# Side-chain swaps in a nanobody against a Desulfuromonas C_GCAxxG_C_C family protein

A surface crowded with charges poses a chemical problem: its side chains are well solvated, and a binder must compensate for the water it displaces. The site considered here, on a C_GCAxxG_C_C family protein from Desulfuromonas sp., was largely helical, with acidic and basic residues lying side by side.

Target sequence: MKLFARWKRKKILADPGVDVAERAARLYDAGYNCAQAVLQANCPEVSDGLVEMADVFGGGIDDSKCLCGAVTGGTMALSLRGKKKKASMLVERFRQEYRTTCCKGLTARFEWNSKEHITNCRDMTARTAEMVAELLRE

The starting binder was a nanobody of 114 residues: QVQLVESGGGLVQAEGSLRLSCLVSGDISSIVFIGWYRQAPGKQREFVARINSIDRTFYADSVRGRFTISKDNSKKTLYLQMGSLQPEDTAVYYCRLLERASYWGQGTQVTVSS

Folding the sequences together gives this model.
């Protein structure tokens, strides 16, 4: 799976005609978790080592359902782009749209790893990558 | 081959209402979401509202409580009911479908006079 994801990753990141939300959704579909997808979509030149480090944030920090991995991946992207001070703005915009940053609250209605759960996270991953790009442009 | 055509824009007085429509045509298999974005002059395009593939709705904080997104699957149409309109809502409104690719409509102008 990770070997195929690396192949698809290179192809996805090289396509100049897609927006950041589309990149994040495609990366998520390729097997990256939400943190890795948001990070790479906004920072396409990020090192493999940092992408591997972001793996721990999947499932709300190693499936603990704590902090949404899309948010943590987004804060990493903001920091790498020299916009660390915007991390709290990302958290606030996420809360305004989703009411919580906690995976437990975001996914409470879904069985863990169900089709519905994965589909909901795919949506959040794409939209959060877009929020990061919006903040980077402001 | 997905096409999105917006309609229903126009000029409206502050505190007024307007309903936008987006007709979806083409073969749609697996969506991430479908929704509305807007772009005011001199500003970047911003998210307004969306429905994901499990029918959950999401709103930008600036429109929550005033706008309602809905769809009619039989008519393949997405709607945005906009109420309590303010001059700050003046923008070109775009329908967007995110699937394997991102599809955008041509936009429809909404102008709210003070």
């Amino acid at each position: 799976m990770k070997l195929f994801a690396r192949w698809k990753r290179k192809k996805i990141l090289a396509d100049p005609g897609v927006d950041v939300a589309e990149r994040a959704a495609r990366l998520y579909d390729a097997g990256y978790n939400c943190a890795q997808a948001v990070l790479q979509a906004n920072c396409p030149e990020v090192s493999d080592g940092l992408v591997e480090m972001a793996d721990v944030f999947g499932g709300g920090i190693d499936d603990s359902k704590c902090l949404c991995g899309a948010v943590t991946g987004g804060t990493m992207a903001l920091s790498l782009r020299g916009k660390k001070k915007k991390a709290s703005m990302l958290v606030e915009r996420f809360r305004q749209e989703y009411r919580t940053t906690c995976c437990k609250g975001l996914t409470a209605r879904f069985e863990w790893n169900s089709k519905e759960h994965i589909t909901n996270c795919r949506d959040m991953t794409a939209r959060t990558a877009e929020m990061v790009a919006e903040l980077l442009r402001e | 081959q997905v096409q999105l055509v917006e309609s229903g824009g126009g000029l409206v007085q502050a505190e007024g209402s307007l309903r936008l429509s987006c007709l979806v045509s083409g073969d749609i298999s697996s969506i991430v979401f479908i929704g509305w974005y807007r772009q005011a002059p001199g500003k970047q395009r911003e998210f307004v509202a969306r429905i994901n593939s499990i029918d959950r709705t999401f709103y930008a904080d600036s429109v929550r409580g005033r706008f309602t997104i809905s769809k009619d699957n039989s008519k393949k149409t997405l709607y945005l009911q906009m109420g309590s309109l303010q001059p700050e809502d003046t923008a070109v409104y775009y329908c967007r479908l995110l699937e394997r690719a991102s599809y955008w409509g041509q936009g429809t102008q909404v102008t709210v006079s003070s």

Each design was made from the best one so far, called the parent, and compared with it. All structures and changes in binding came from computation, not from experiment. Residues are numbered sequentially along each chain, not by an antibody scheme.

## Design 1: S102A

In the binder's CDR3, S102 hydrogen-bonded to target D19 and made a backbone hydrogen bond to target E22. With alanine in its place, the design was predicted to bind more weakly than the parent, and the swap was dropped.

Alanine could not be placed reliably. Since it is serine without the hydroxyl, the likely cost was the bond to the D19 carboxylate.

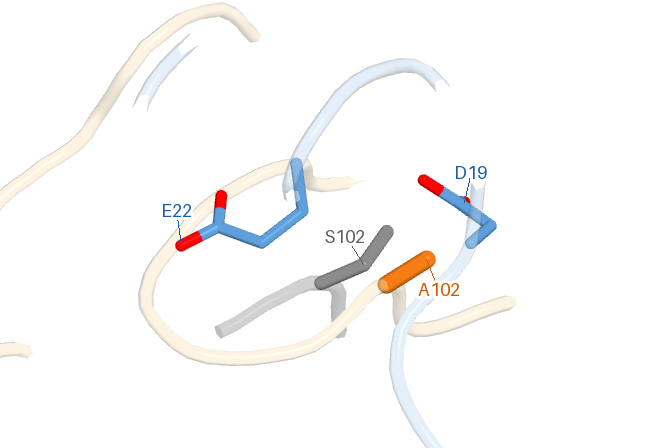
Binder swap S102A beside target D19 and E22, with the old side chain gray, the new one orange and target residues blue. The close-ups each come from a single predicted structure, whose polar contacts are dashed; the description keeps to bonds found in a majority of the models.

## Design 2: L98P

Binder L98, also in CDR3, rested against target A21 and E22 and was changed to proline. Relative to the parent, the predicted affinity was greatly lowered, so leucine stayed.

The new geometry was uncertain. Proline has less nonpolar reach than leucine and restricts the backbone, so it may have both removed a contact and distorted the loop.

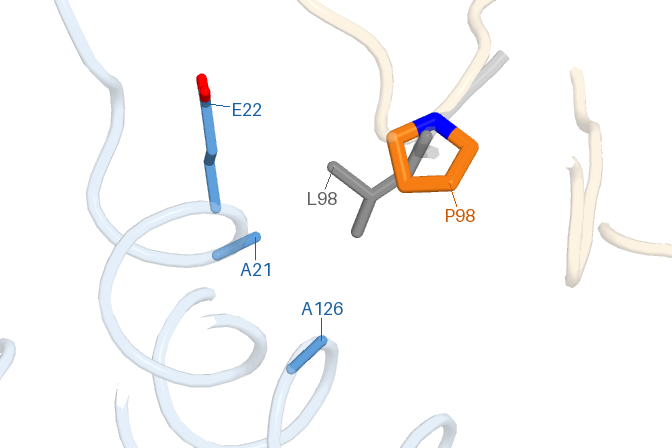
L98P laid onto the parent's pose, with target A21, E22 and A126.

## Design 3: R50W

Tryptophan replaced binder R50 in CDR2. The arginine formed salt bridges with target E97 and D123, hydrogen-bonded to target Y98, and lay against the like-charged target R127. Under this swap, the modelled interaction was strongly disfavoured, and the parent was retained.

No trustworthy pose emerged. A rigid, neutral indole cannot form salt bridges, and their loss probably outweighed any relief of repulsion from R127.

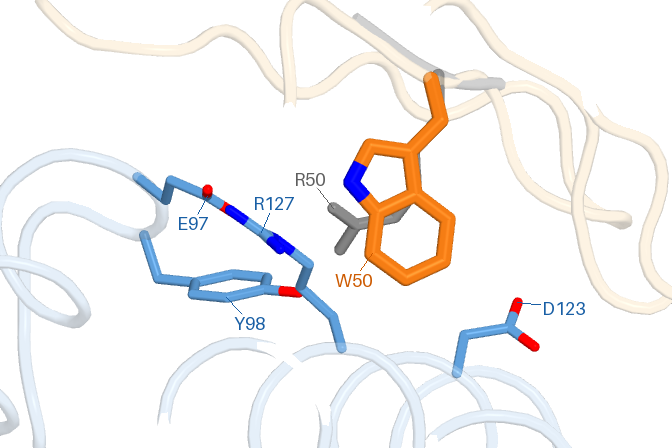
R50W among target E97, Y98, D123 and R127.

## Design 4: S53W

Binder S53 in CDR2 only grazed target T119. Computationally, the binder carrying tryptophan here bound far less favourably than the parent, and it was set aside.

Its contacts could not be established. One plausible reading is that the position had no room for so large a ring, since light contact need not mean free space.

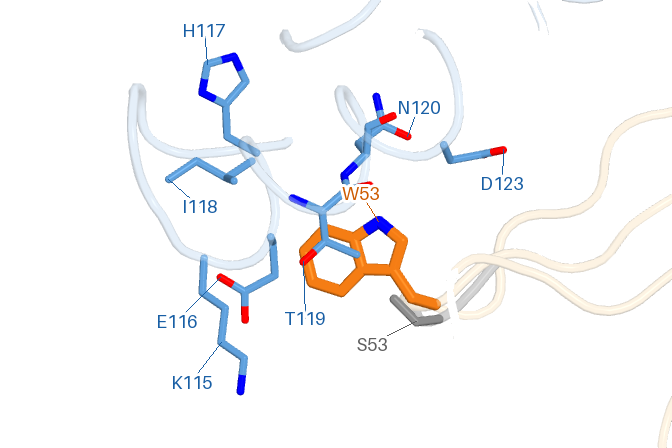
S53W superimposed on the parent's pose, near target E116, T119, N120 and D123.

## Design 5: V32F and F58I

Binder V32 in CDR1, which sat against target R122 and D123, became phenylalanine. Binder F58 in CDR2, which lay on target E97 and Y98, became isoleucine. The pair was a large predicted loss for binding and was not kept.

Neither side chain could be located with confidence. Crowding at position 32 and loss of the flat ring at 58 were both possible causes, and this design could not separate them.

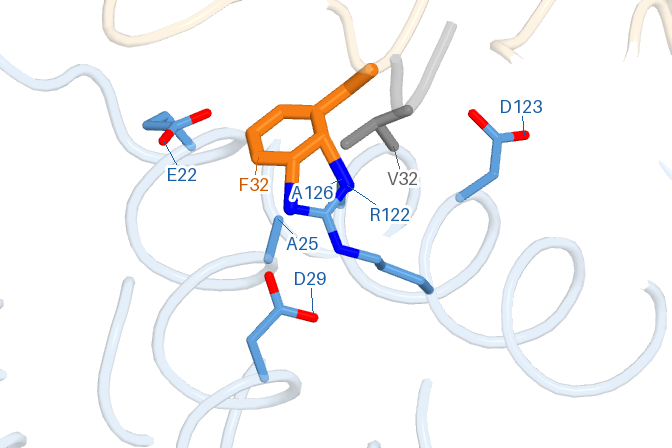
V32F with target E22, A25, R122, D123 and A126.

## Design 6: A101P

Binder A101 in CDR3 made only marginal contact with target E22. Relative to the parent, proline here made the nanobody a poorer binder in the prediction, so the swap was discarded.

There were no dependable contacts to explain this. Proline lacks a backbone NH and may have disturbed the loop where its neighbours, R100 and S102, made backbone hydrogen bonds to the target.

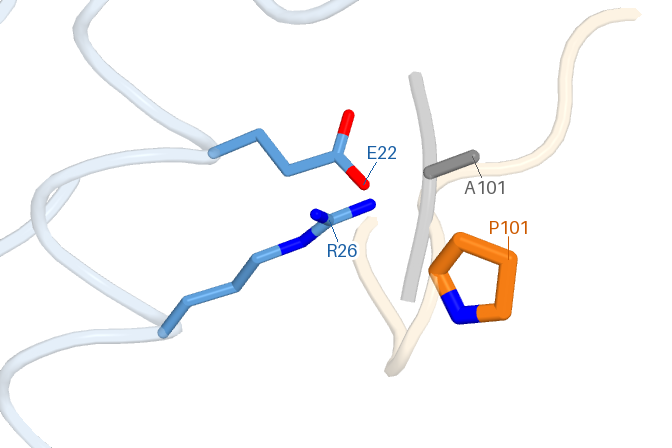
A101P beside target E22 and R26.

## Design 7: A101R

The same alanine, at the edge of target E22, was next changed to arginine. Set against the parent, this design was predicted to bind more tightly, and it became the new parent.

Binder R101 lay against E22 and made a backbone hydrogen bond to it, while binder F58 lost contact with target E97. A long, positive side chain probably suited this acidic part of the target, offering both contact surface and complementary charge without proline's backbone restriction.

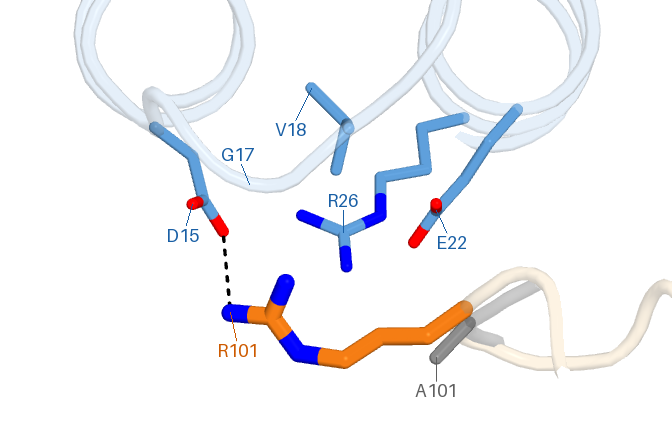
A101R with target D15, E22 and R26.

## Design 8: R100Q

Binder R100 in CDR3, which made a backbone hydrogen bond to target R26, was swapped for glutamine. The computed affinity was neither clearly raised nor lowered, and the parent stood.

Q100 preserved that bond and added a hydrogen bond to target D29. The new bond brought no evident benefit, perhaps because it merely replaced bonds to water.

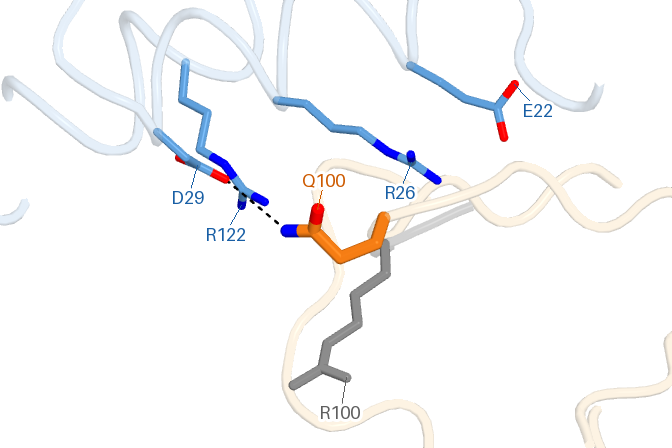
R100Q near target E22, R26, D29 and R122.

## Design 9: R50H

Histidine replaced binder R50, the residue that bridged target E97 and D123, bonded to target Y98 and touched target R127. Interaction with the target was predicted to be disfavoured, so arginine remained.

H50 kept only the contact with R127. Histidine is shorter than arginine and mostly neutral. Together with the tryptophan result, this suggested that the position needed a positive charge able to reach the target's carboxylates.

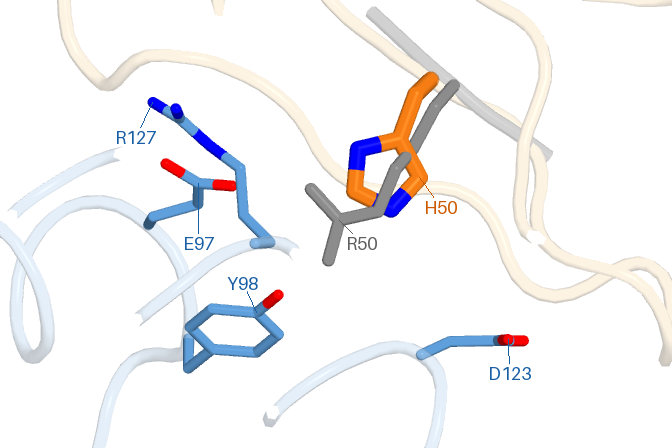
R50H among target E97, Y98, D123 and R127.

## Design 10: I54L and R56L

Two CDR2 residues became leucine. In the parent, binder I54 touched target F110, E116 and T119, while binder R56 touched target F110, hydrogen-bonded to target N120 and sat close to the positive target R109. In the computation, the double swap bound more favourably than the parent, and both leucines were carried forward.

L54 kept the isoleucine's contacts and also reached N120, and L56 settled against R109 and F110. Elsewhere, binder D61 gained a salt bridge with target R99. Exchanging charge repulsion for nonpolar contact at position 56 was a plausible explanation, although neither swap was tested alone.

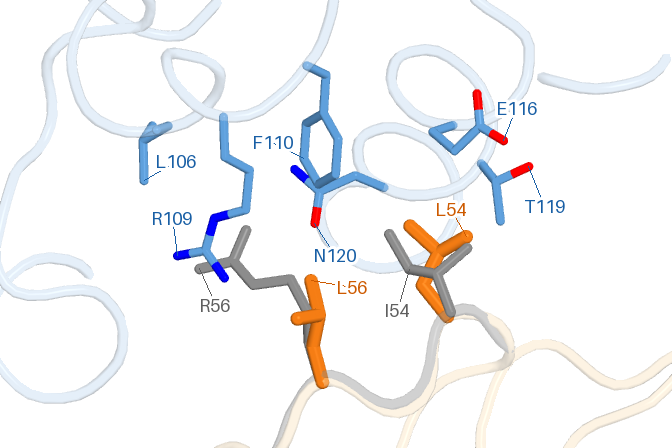
I54L and R56L with target R109, F110, E116, T119 and N120.

## Design 11: F58Y

Binder F58, by now resting only on target Y98, was changed to tyrosine. The swap was a predicted gain for binding, and this design became the parent.

The ring stayed against Y98, and the added hydroxyl hydrogen-bonded to target N120. Hydrogen bonds also appeared from binder N52 to target N120 and from binder Q44 to target E138, while salt bridges from binder D61 and R101 to target R99 and D15, respectively, were lost. The benefit probably came from adding a polar group to a ring already held in place.

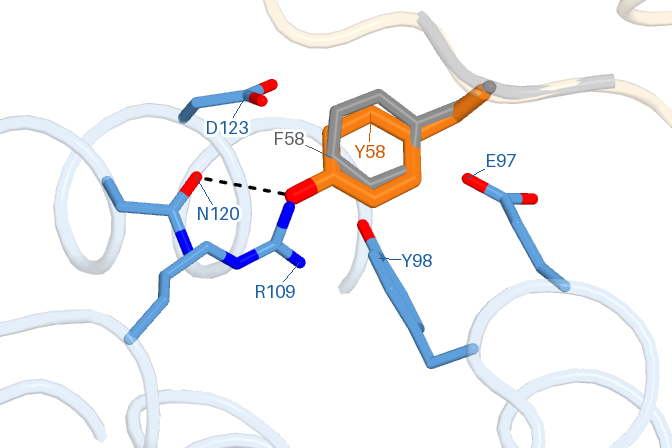
F58Y beside target E97, Y98 and N120.

## Design 12: S53A

Binder S53, still just brushing target T119, was trimmed to alanine. Relative to the parent, this made an essentially equivalent binder in the model, and serine was kept.

A53 touched T119 just as lightly, and binder R101 regained its salt bridge with target D15. The hydroxyl appeared dispensable. Given the result with tryptophan, small size seemed to matter more here than polarity.

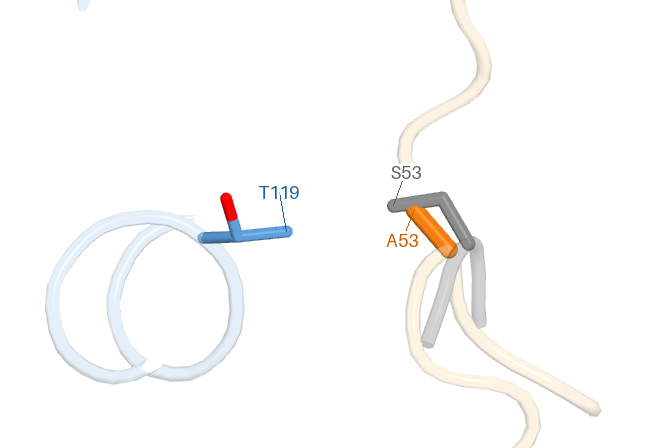
S53A next to target T119.

## Design 13: V32S

Serine replaced binder V32, whose branched side chain lay against target R122 and D123. Compared with the parent, the design was predicted to bind much more weakly, and valine stayed.

S32 hydrogen-bonded to target E22 and R122, but the valine's packing was gone. So were the hydrogen bonds from binder Q44, N52 and S102 to target E138, N120 and E22, respectively. Charged side chains have hydrocarbon stems, and valine's fit against them may have seated the wider interface in a way that new polar bonds could not.

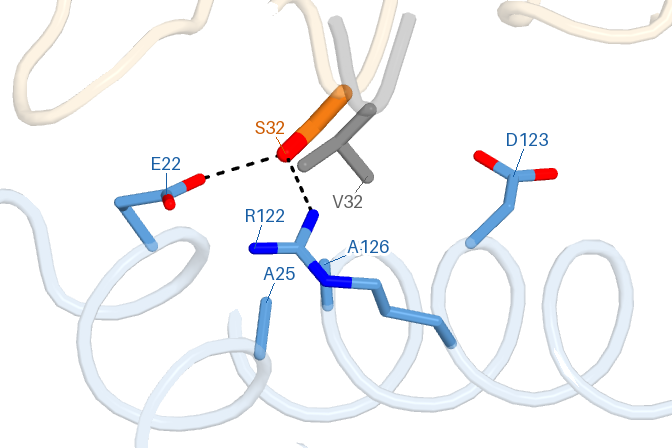
V32S with target E22, R122 and D123.

## Design 14: Y58F and R101N

Binder Y58, which touched target Y98 and bonded to target N120, was returned to phenylalanine. Binder R101, lying against target E22, became asparagine. The predicted affinity fell relative to the parent, and neither swap was adopted.

F58 still met Y98 but had no bond to N120, and N101 exchanged the E22 contact for a hydrogen bond to target R26. Binder Q44 and N52 lost their bonds to target E138 and N120, and binder L56 left target F110. Undoing F58Y could have accounted for the decline, so the asparagine's own effect remained unknown.

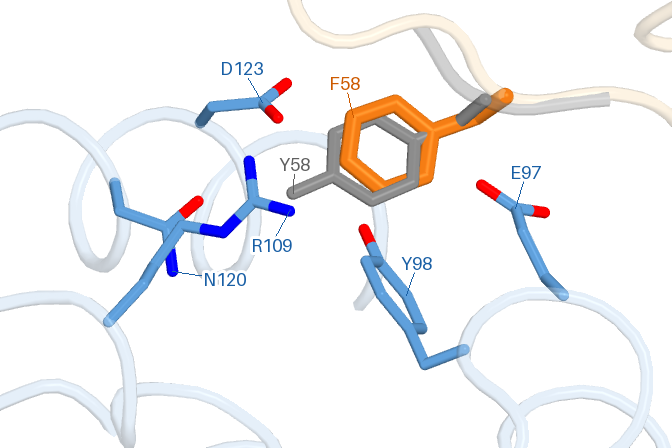
Y58F beside target E97, Y98 and N120.

## Design 15: S30N

Binder S30 in CDR1 had no persistent contact with the target and was changed to asparagine. Under this swap, the modelled interaction was essentially unaffected, leaving the parent in place.

N30 formed a hydrogen bond to target R122. At the rim of the interface, such a bond may only have repaid the cost of desolvating and ordering flexible side chains.

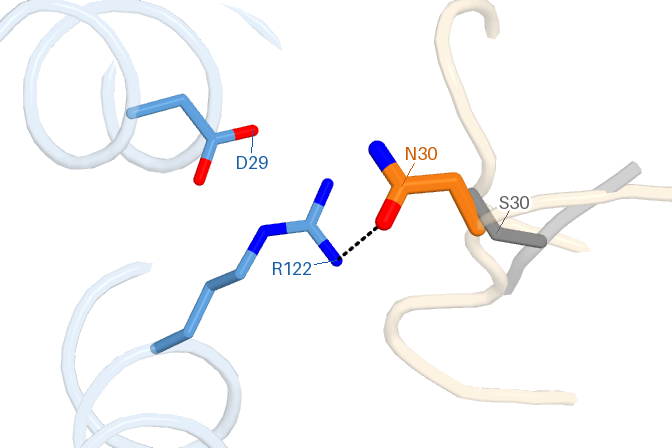
S30N near target D29 and R122.

## Design 16: L54S and L56M

Binder L54, in contact with target F110, E116, T119 and N120, became serine. Binder L56, against target R109 and F110, became methionine. Computationally, this design bound comparably to the parent, and the leucines were retained.

S54 hydrogen-bonded to T119 and N120, while M56 reproduced the contacts of L56. Polar bonds may have substituted for packing at position 54 while position 56 stayed uncharged, though opposing effects of the two swaps could also have cancelled.

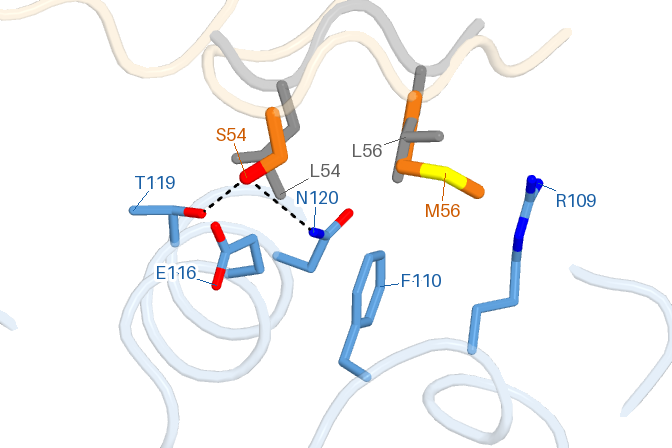
L54S and L56M with target R109, F110, T119 and N120.

## The final design: I54L, R56L, F58Y and A101R

The best design overall was design 11: QVQLVESGGGLVQAEGSLRLSCLVSGDISSIVFIGWYRQAPGKQREFVARINSLDLTYYADSVRGRFTISKDNSKKTLYLQMGSLQPEDTAVYYCRLLERRSYWGQGTQVTVSS

It was predicted to bind far better than the starting nanobody, with moderate confidence in the modelled interface.

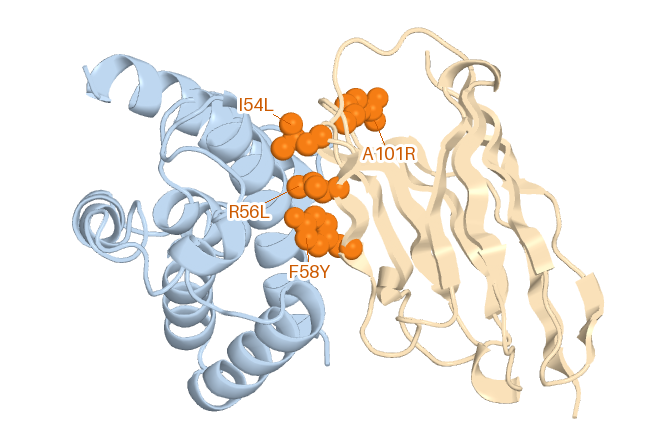
The final complex, with the target pale blue, the binder pale orange, and the side chains from I54L, R56L, F58Y and A101R as orange spheres.

## What this target wants from a binder

The predictions favoured a long, positive side chain at binder position 50, where arginine bridged target E97 and D123, and a compact nonpolar one at 32, where valine met target R122 and D123. At binder 58 they favoured tyrosine, with its ring on target Y98 and its hydroxyl bonded to target N120. Paired swaps suggested leucine or methionine at binder 56, beside target R109 and F110, and some latitude at 54.

In CDR3, the predictions favoured leucine at 98 against target A21 and E22, arginine at 101 against target E22, and serine at 102 bonded to target D19. Binder Y37, Q44, F47, N52 and R96 also contacted the target at both start and finish, but their importance was never tested.

The predictions argued against proline at binder 98 or 101, a bulky ring at 53, a neutral ring at 50, serine at 32 and removal of the hydroxyl at 102. Extra hydrogen bonds from binder 30 or 100 made little computed difference. The added bond that accompanied a predicted gain at 58 came from a side chain that already fitted against the target and kept that fit.